# Minibinder variants against a glutathione-specific gamma-glutamylcyclotransferase

The target was a glutathione-specific gamma-glutamylcyclotransferase from Alphaproteobacteria.

Target sequence: MDASQDLWIFGYGSLMWRPGFSYEESRPALLDGWHRELCVYSHHWRGTAESPGLVLGLDKGGTCRGVAFRVAPTEAAGVRAYLHEREMRGSVYLELTEKIVFSDRTDAMALAYVSDAAHPQYAGALTREDRLKIIENSHGEGGPNRDYVINTVLHLRQLGVHDAELEWLHERLGGEKFNDQMAGI

Starting binder sequence: QDLESEEDREDNKFIFKFHQKLRKALKLEEAGVEDEDEYFDFTDEEVERFFEIMAKMFALSPEFLEKLKNFKNYSKKELLDLIKFLFSEDFRAF

Computed backbone of the complex, before any changes:
Amino acid sequence: MDASQDLWIFGYGSLMWRPGFSYEESRPALLDGWHRELCVYSHHWRGTAESPGLVLGLDKGGTCRGVAFRVAPTEAAGVRAYLHEREMRGSVYLELTEKIVFSDRTDAMALAYVSDAAHPQYAGALTREDRLKIIENSHGEGGPNRDYVINTVLHLRQLGVHDAELEWLHERLGGEKFNDQMAGI
Amino acid sequence: QDLESEEDREDNKFIFKFHQKLRKALKLEEAGVEDEDEYFDFTDEEVERFFEIMAKMFALSPEFLEKLKNFKNYSKKELLDLIKFLFSEDFRAF
């Protein structure tokens, strides 16, 4: 994208409920080619180097339902710099421009921060049972890994997003099952 | 229809501005400015509001919440380090 066009930014986790920047418009969007996954090791916040936790990333393949934010051209450079510092520390994520599709079937190109499968913190070869075991037993300076996952699911529900794999984990971590009363109608 | 509340909108503006001040502080520190008062340009009110917003975003341990509640007992360097931690990729995974 160049400086004369609107900038679209795709959020799949905390960016969806706390972008930390002003935007002109937010829309539900489907990201093509990447899916939400607990595919990044956490060495400080939700685990330790010796017993790492798991946090979200975008993993290659499939699709992801999230939120896209449209930022005016005059704000784009500042917002992109903010996101780079927020998202890119330590090279765990890559900044890509990827296709998103809106509910009216129109599309756009959006910035997305995806997991770097070549990075040592990439945790892409875990079964759902492996993830559950890690999440149940890991904690970091910010607190237990299970609390991160539970909090993430509750926020996704409030935004009307159902993530089957995260819901599977949530239920096994002692969370309540999803229902329409909890979707934030 | 956008579900963002007025409170959420104001918090986003605050976080963005707060982060810009963090960038400025880090650049001055990197440039060799030694006087903490020159690069740490946050009021207690700004720090408190930032921590309250972060606590709403994340499920934080009682120990970490204690750090946030007692921020006035910390040096400016300690506060800057804590603010950097809260903006780290590891903490703010998406």
């Amino acid at each position: 994208m160049d400086a004369s066009q609107d900038l679209w930014i795709f959020g799949y986790g905390s960016l969806m409920w706390r972008p930390g920047f002003s935007y002109e418009e937010s829309r539900p969007a489907l990201l093509d080619g990447w899916h939400r996954e607990l595919c990044v090791y956490s060495h400080h916040w939700r685990g330790t180097a010796e017993s790492p936790g798991l946090v979200l990333g975008l993993d290659k393949g499939g699709t992801c339902r999230g939120v896209a934010f449209r930022v005016a051209p005059t704000e784009a450079a500042g917002v992109r710099a903010y996101l780079h510092e927020r998202e890119m520390r330590g090279s765990v994520y890559l900044e890509l421009t990827e296709k998103i599709v809106f509910s009216d079937r129109t599309d756009a190109m959006a910035l997305a921060y995806v997991s770097d499968a070549a990075h040592p913190q990439y945790a892409g070869a875990l079964t759902r049972e492996d993830r559950l075991k890690i999440i149940e037993n890991s904690h970091g300076e910010g607190g237990p890994n299970r609390d991160y996952v539970i909090n993430t699911v509750l926020h996704l529900r409030q935004l009307g997003v159902h993530d089957a794999e995260l819901e599977w984990l949530h239920e096994r971590l002692g969370g309540e099952k999803f229902n329409d009363q909890m979707a934030g109608i | 229809q956008d579900l963002e509340s007025e409170e959420d909108r104001e918090d986003n503006k605050f976080i963005f501005k707060f982060h810009q001040k963090l960038r400025k502080a880090l650049k001055l520190e990197e440039a060799g400015v030694e006087d903490e008062d020159e690069y740490f340009d946050f009021t207690d009110e700004e720090v408190e509001r930032f921590f309250e917003i972060m606590a709403k975003m994340f499920a934080l341990s009682p120990e970490f919440l204690e750090k946030l509640k007692n921020f006035k007992n910390y040096s400016k360097k300690e506060l800057l380090d804590l603010i950097k931690f809260l903006f780290s990729e590891d903490f703010r995974a998406f």

All structures and effects on binding were computed, and none has been tested experimentally.

## Glu89Arg

The first candidate reversed the charge of binder Glu89, which lay in helix 4 and grazed target Arg89, Gly90 and Val92. Predicted recognition of the target was far poorer than in the starting design. The variant could not be placed reliably on the target. Repulsion from target Arg89 may have contributed, and Glu89 was retained.

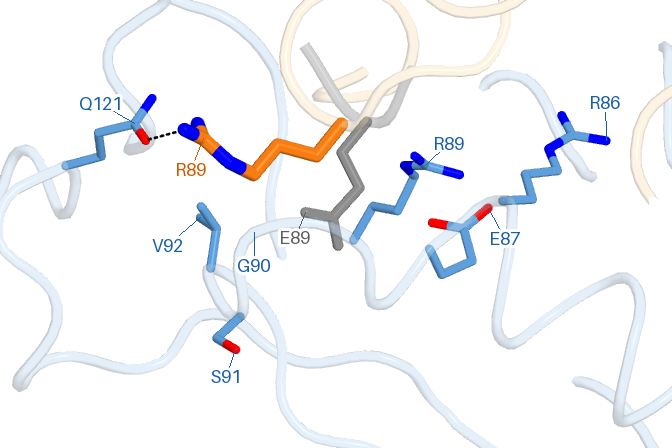
Glu89Arg, with the old side chain in gray, the new one in orange and target residues, including Arg89, Gly90 and Val92, in blue. Each close-up shows one of several predicted models, with close polar atoms joined by dashes; the discussion ignores those that don't recur across predictions.

## Phe64Trp

Binder Phe64, in helix 3, rested against target Glu141 and was enlarged to tryptophan. Modelled binding trailed that of the starting design, and the mutation was dropped. No dependable binding geometry emerged, so a poor fit of the larger ring is only a possible explanation.

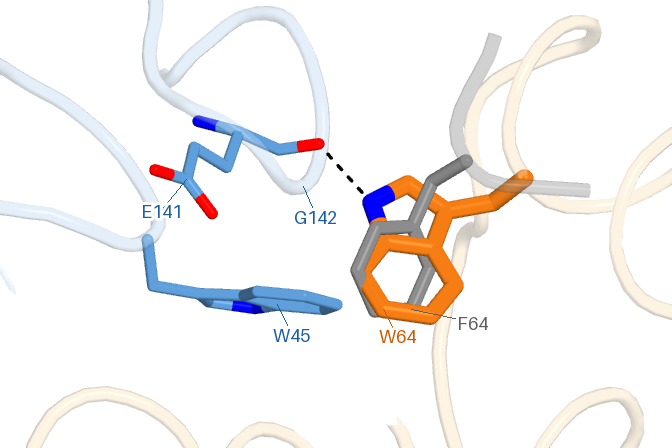
Phe64Trp with target Trp45, Glu141 and Gly142.

## Glu4Phe

Glu4, in the binder's N-terminal loop, touched and hydrogen-bonded to target Tyr23. With phenylalanine there, predicted binding rose relative to the start, and this candidate became the best design so far.

The ring lay against target Met16, Trp17, Pro19, Tyr23, Ser26 and Phe69. Binder Leu3 also gained contact with target Ser26, and binder Arg9 with target Tyr23, while binder Arg92 lost contact with target Arg86. The largely nonpolar patch around position 4 probably suited an aromatic ring better than a carboxylate, which is costly to remove from water.

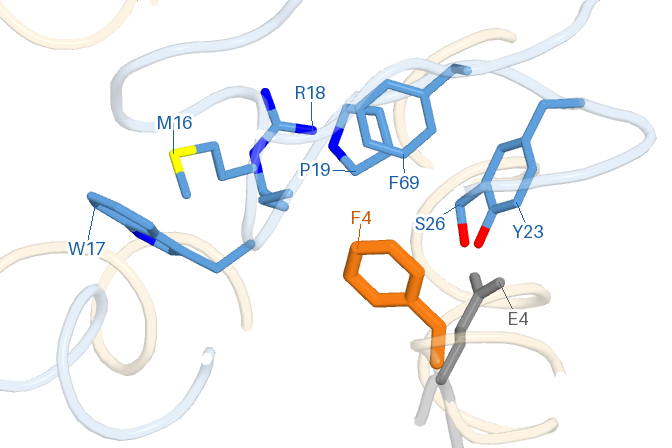
Glu4Phe with target Met16, Trp17, Pro19, Tyr23, Ser26 and Phe69.

## Phe87Asp

Aspartate replaced binder Phe87, a helix 4 residue in marginal contact with target Arg86. Computed recognition was far poorer than in the best design so far, and the mutation was rejected. Asp87 made no persistent target contact, and binder Phe64 lost the contact it had by then formed with target Trp45. The phenylalanine may have supported the binder's own fold, a role that a small charged residue would fill poorly.

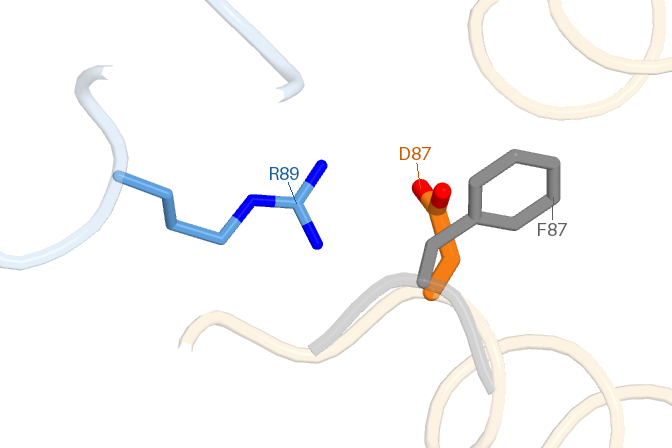
Phe87Asp with target Arg89.

## Phe87Leu

The same binder phenylalanine, at the fringe of target Arg86, was next changed to leucine. Predicted binding resembled that of the best design so far, which kept Phe87. Leucine also only brushed Arg86, while binder Arg92 gained a salt bridge to target Glu87 but came against the like-charged Arg86. Together with the aspartate result, this suggested that position 87 needed hydrophobic character more than an aromatic ring.

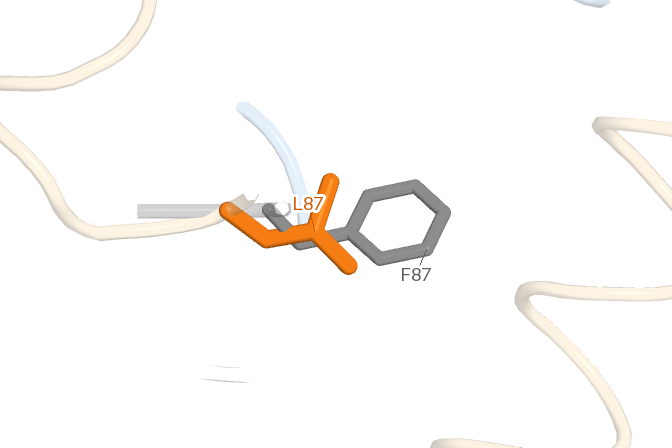
Phe87Leu, with no target residue near enough to be drawn.

## Arg9Lys

Binder Arg9, in helix 1, lay against target Tyr23 and hydrogen-bonded to its backbone. Substituting lysine left modelled binding level with the best design so far, and arginine stayed. Lys9 lacked the hydrogen bond and scarcely reached Tyr23, implying that this interaction contributed little.

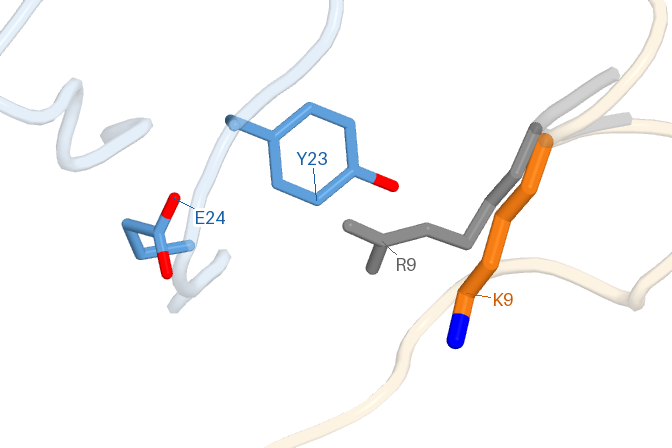
Arg9Lys with target Tyr23 and Glu24.

## Phe64Met

Methionine replaced binder Phe64, which now leaned on target Trp45. Predicted recognition was about equal to that of the best design so far, and the mutation was not adopted. Met64 made only glancing contact with target Glu141. The aromatic contact thus appeared dispensable, and a flexible chain may have fitted where the bulkier tryptophan had not.

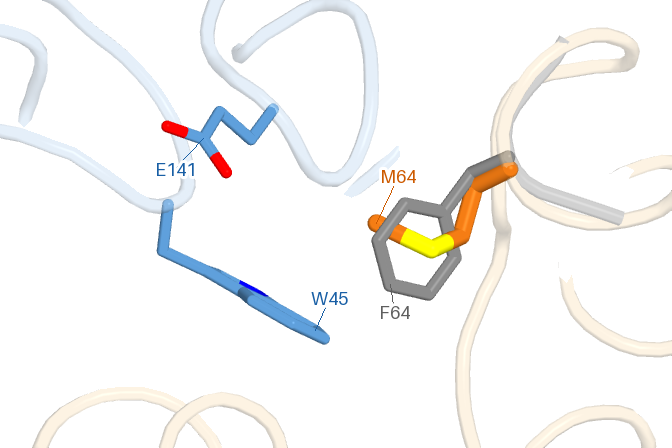
Phe64Met with target Trp45 and Glu141.

## His19Tyr/Phe85Ile

This candidate changed binder His19, in helix 1 against target Tyr82, and binder Phe85, in helix 4 against target His44, Trp45 and Glu141. Its computed binding fell behind that of the best design so far, and neither mutation was kept.

Tyr19 contacted target Tyr82 and Glu85 and hydrogen-bonded to the backbone of Ala81. Ile85 reached only Trp45, and binder Arg23 lost its packing against target Glu85. The losses may have outweighed the new hydrogen bond, but the effects of the two mutations could not be separated.

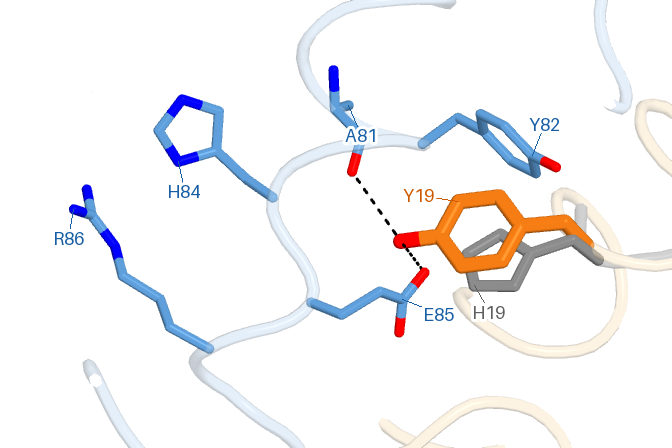
His19Tyr with target Ala81, Tyr82 and Glu85.

## Asp90Ala

Binder Asp90, in helix 4, touched and hydrogen-bonded to target Trp45. Alanine at this position raised predicted binding above the best design so far and was carried forward with Glu4Phe. Ala90 stayed against Trp45 without the hydrogen bond. A methyl group probably suited the indole surface better than a carboxylate whose hydrogen bond did not repay the cost of partial burial.

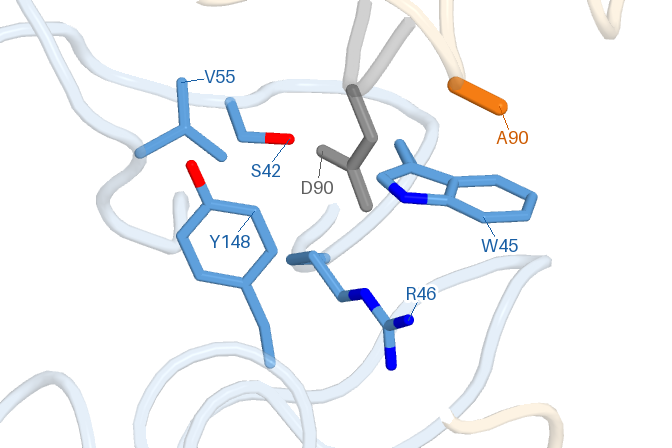
Asp90Ala with target Ser42, Trp45 and Arg46.

## Ala93Asp

Aspartate replaced Ala93 in the binder's C-terminal loop, where alanine touched target Leu56 and hydrogen-bonded through its backbone to target Ser14 and Tyr93. Modelled recognition roughly matched that of the best design so far, so alanine remained.

Asp93 kept the Leu56 contact and formed hydrogen bonds with target Ser14, Arg86 and Tyr148, and binder Ser88 met target Met88. However, binder Asn12 lost contacts with target Arg18 and Phe21, and binder Arg92 lost a hydrogen bond to target Arg89. These losses and the cost of desolvating a charge may have offset the gains.

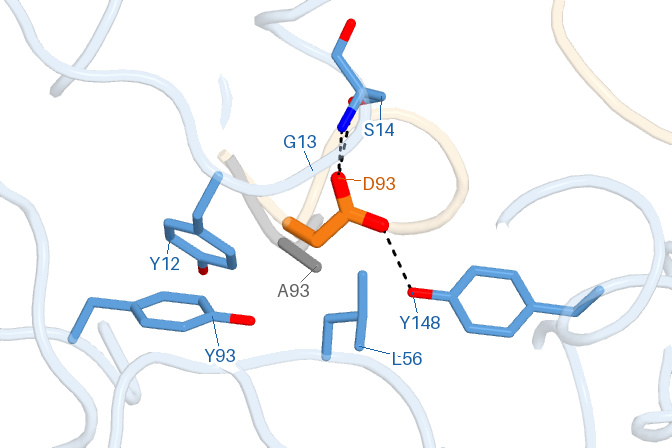
Ala93Asp with target Ser14, Leu56, Tyr93 and Tyr148.

## Phe91Leu

Binder Phe91, in helix 4 alongside target Arg86, was changed to leucine. Predicted binding was similar to that of the best design so far, and the mutation was set aside. Leu91 preserved the Arg86 contact and added a hydrogen bond to it from the backbone, while binder Met57 lost one to target Trp17. An aliphatic side chain seemed sufficient beside this arginine.

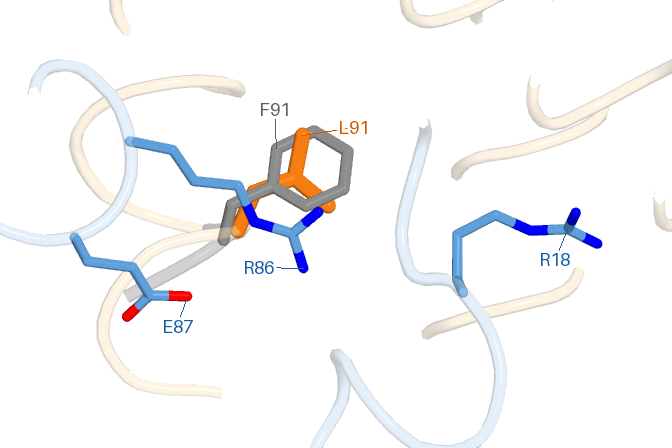
Phe91Leu with target Arg18, Arg86 and Glu87.

## Asn12Asp/Met57Asp

Aspartates replaced binder Asn12 in helix 1 and Met57 in helix 2. Asn12 had hydrogen-bonded to target Arg18 and the Gly20 backbone and touched Pro19, Gly20 and Phe21. Met57 had rested on Arg18, with its backbone hydrogen-bonded to target Trp17, Asn151 and His155. With both mutations, computed binding went up relative to the best design so far, and both were carried forward.

Each aspartate formed a salt bridge with target Arg18, while binder Asp8 lost its own. Binder Phe4 exchanged target Met16 and Tyr23 for Leu159, and binder Phe58 and Glu89 reached target Ser14 and Trp45, respectively. Better charge pairing around Arg18 was the likely benefit, although neither mutation was tested alone.

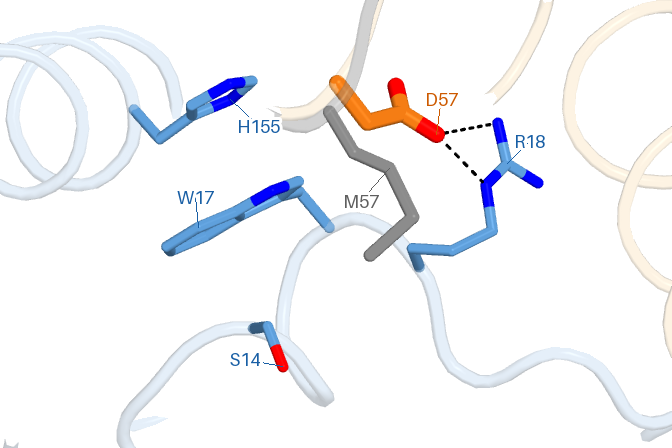
Met57Asp with target Ser14, Trp17, Arg18 and His155.

## Asp8Glu

Binder Asp8, in helix 1, now hydrogen-bonded to target Arg18 through its backbone and was lengthened to glutamate. Predicted recognition was on a par with the best design so far, which kept Asp8. Glu8 made the same backbone bond, which presumably did not depend on side-chain length.

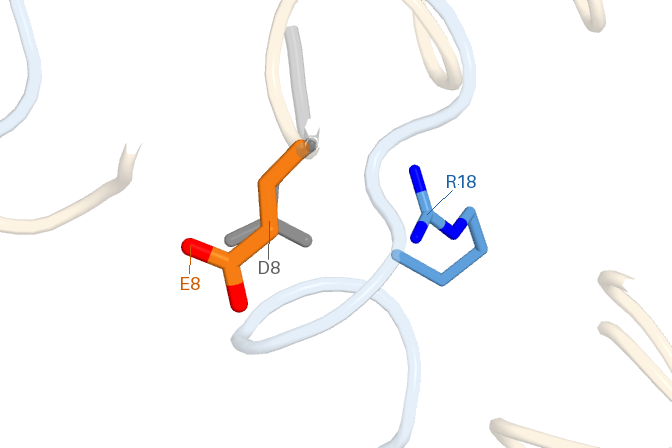
Asp8Glu with target Arg18.

## Asp11Asn/Phe94Met

This candidate altered binder Asp11, in helix 1 at the edge of target Arg18, and the C-terminal Phe94. The latter sat among target Tyr12, Leu15, Leu83, Glu87, Tyr93 and Tyr113, with backbone hydrogen bonds to Tyr12, Gly13 and Leu15. Expected binding resembled that of the best design so far, and neither mutation was adopted.

Asn11 remained peripheral. Met94 kept the backbone pairing and much of the packing, losing that with target Tyr12 and Tyr93 but adding Arg86. The preserved backbone bonds may explain the tolerance, though opposing effects of the two mutations could not be excluded.

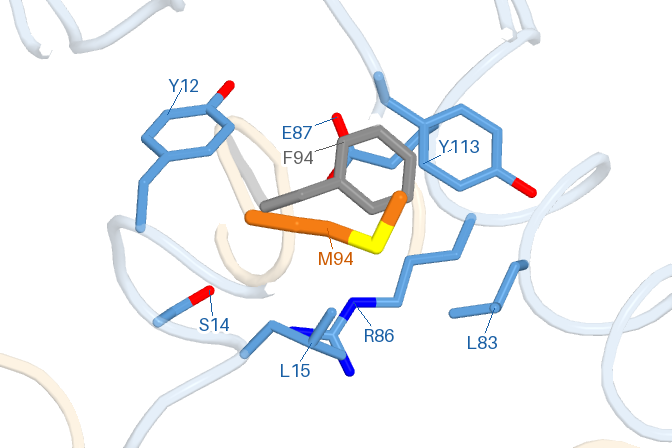
Phe94Met with target Tyr12, Leu15, Leu83, Glu87 and Tyr113.

## Phe91Met

Binder Phe91 now touched target Arg18 and Arg86, and its backbone hydrogen-bonded to target Ser14 and Arg86. With methionine there, predicted binding was essentially unchanged from the best design so far, and phenylalanine was retained. Met91 lost only the Arg18 contact, while binder Phe58 reached Arg18 and binder Arg92 reached target Glu87. As with leucine, another sizeable nonpolar side chain appeared adequate.

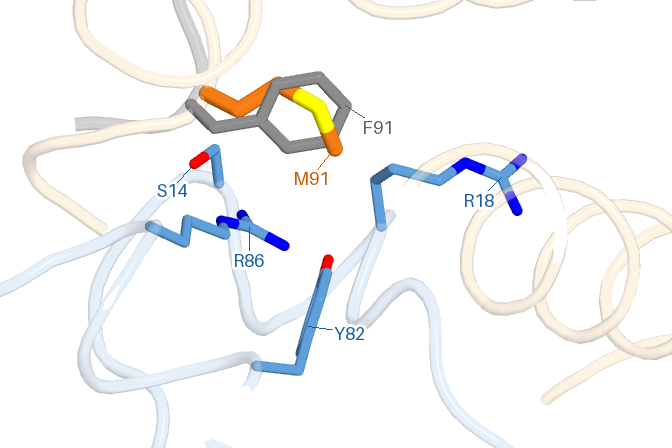
Phe91Met with target Ser14, Arg18, Tyr82 and Arg86.

## Glu4Phe/Asn12Asp/Met57Asp/Asp90Ala

The best design overall combined these four mutations. Its predicted binding was far better than that of the start, and its interface was modelled with confidence.

Final binder sequence: QDLFSEEDREDDKFIFKFHQKLRKALKLEEAGVEDEDEYFDFTDEEVERFFEIMAKDFALSPEFLEKLKNFKNYSKKELLDLIKFLFSEAFRAF

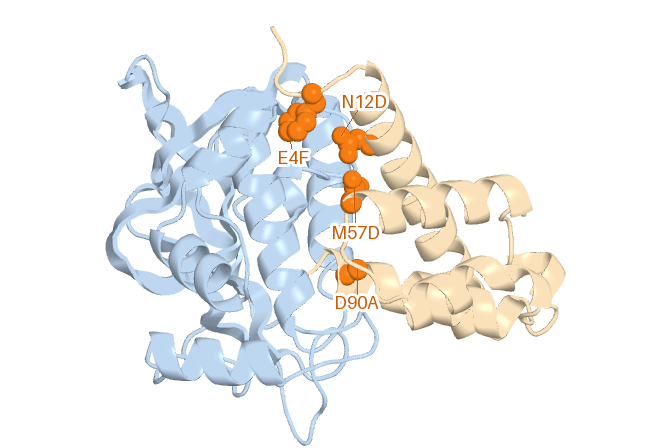
The final complex, with the target in pale blue, the binder in pale orange and the side chains of Glu4Phe, Asn12Asp, Met57Asp and Asp90Ala as orange spheres.

The predictions favored an aromatic residue at binder position 4, against target Trp17 and Phe69, and acidic residues at positions 12 and 57 together, around target Arg18. Beside target Trp45, they favored alanine over aspartate at position 90. The modelled interface also rested on binder Phe16 against target Phe21, Val79 and Tyr82, and on a salt bridge from binder Arg23 to target Glu85, although neither position was varied. Binder residues 93 and 94 paired through their backbone with the target's Tyr12 to Leu15 segment. Sizeable nonpolar side chains appeared sufficient at binder positions 87, 91 and 94, as did phenylalanine or methionine at 64.

The predictions disfavored arginine at binder position 89, aspartate at 87, tryptophan at 64 and the His19Tyr/Phe85Ile combination. Overall, they favored matching nonpolar surfaces and complementing target Arg18 over simply adding hydrogen bonds.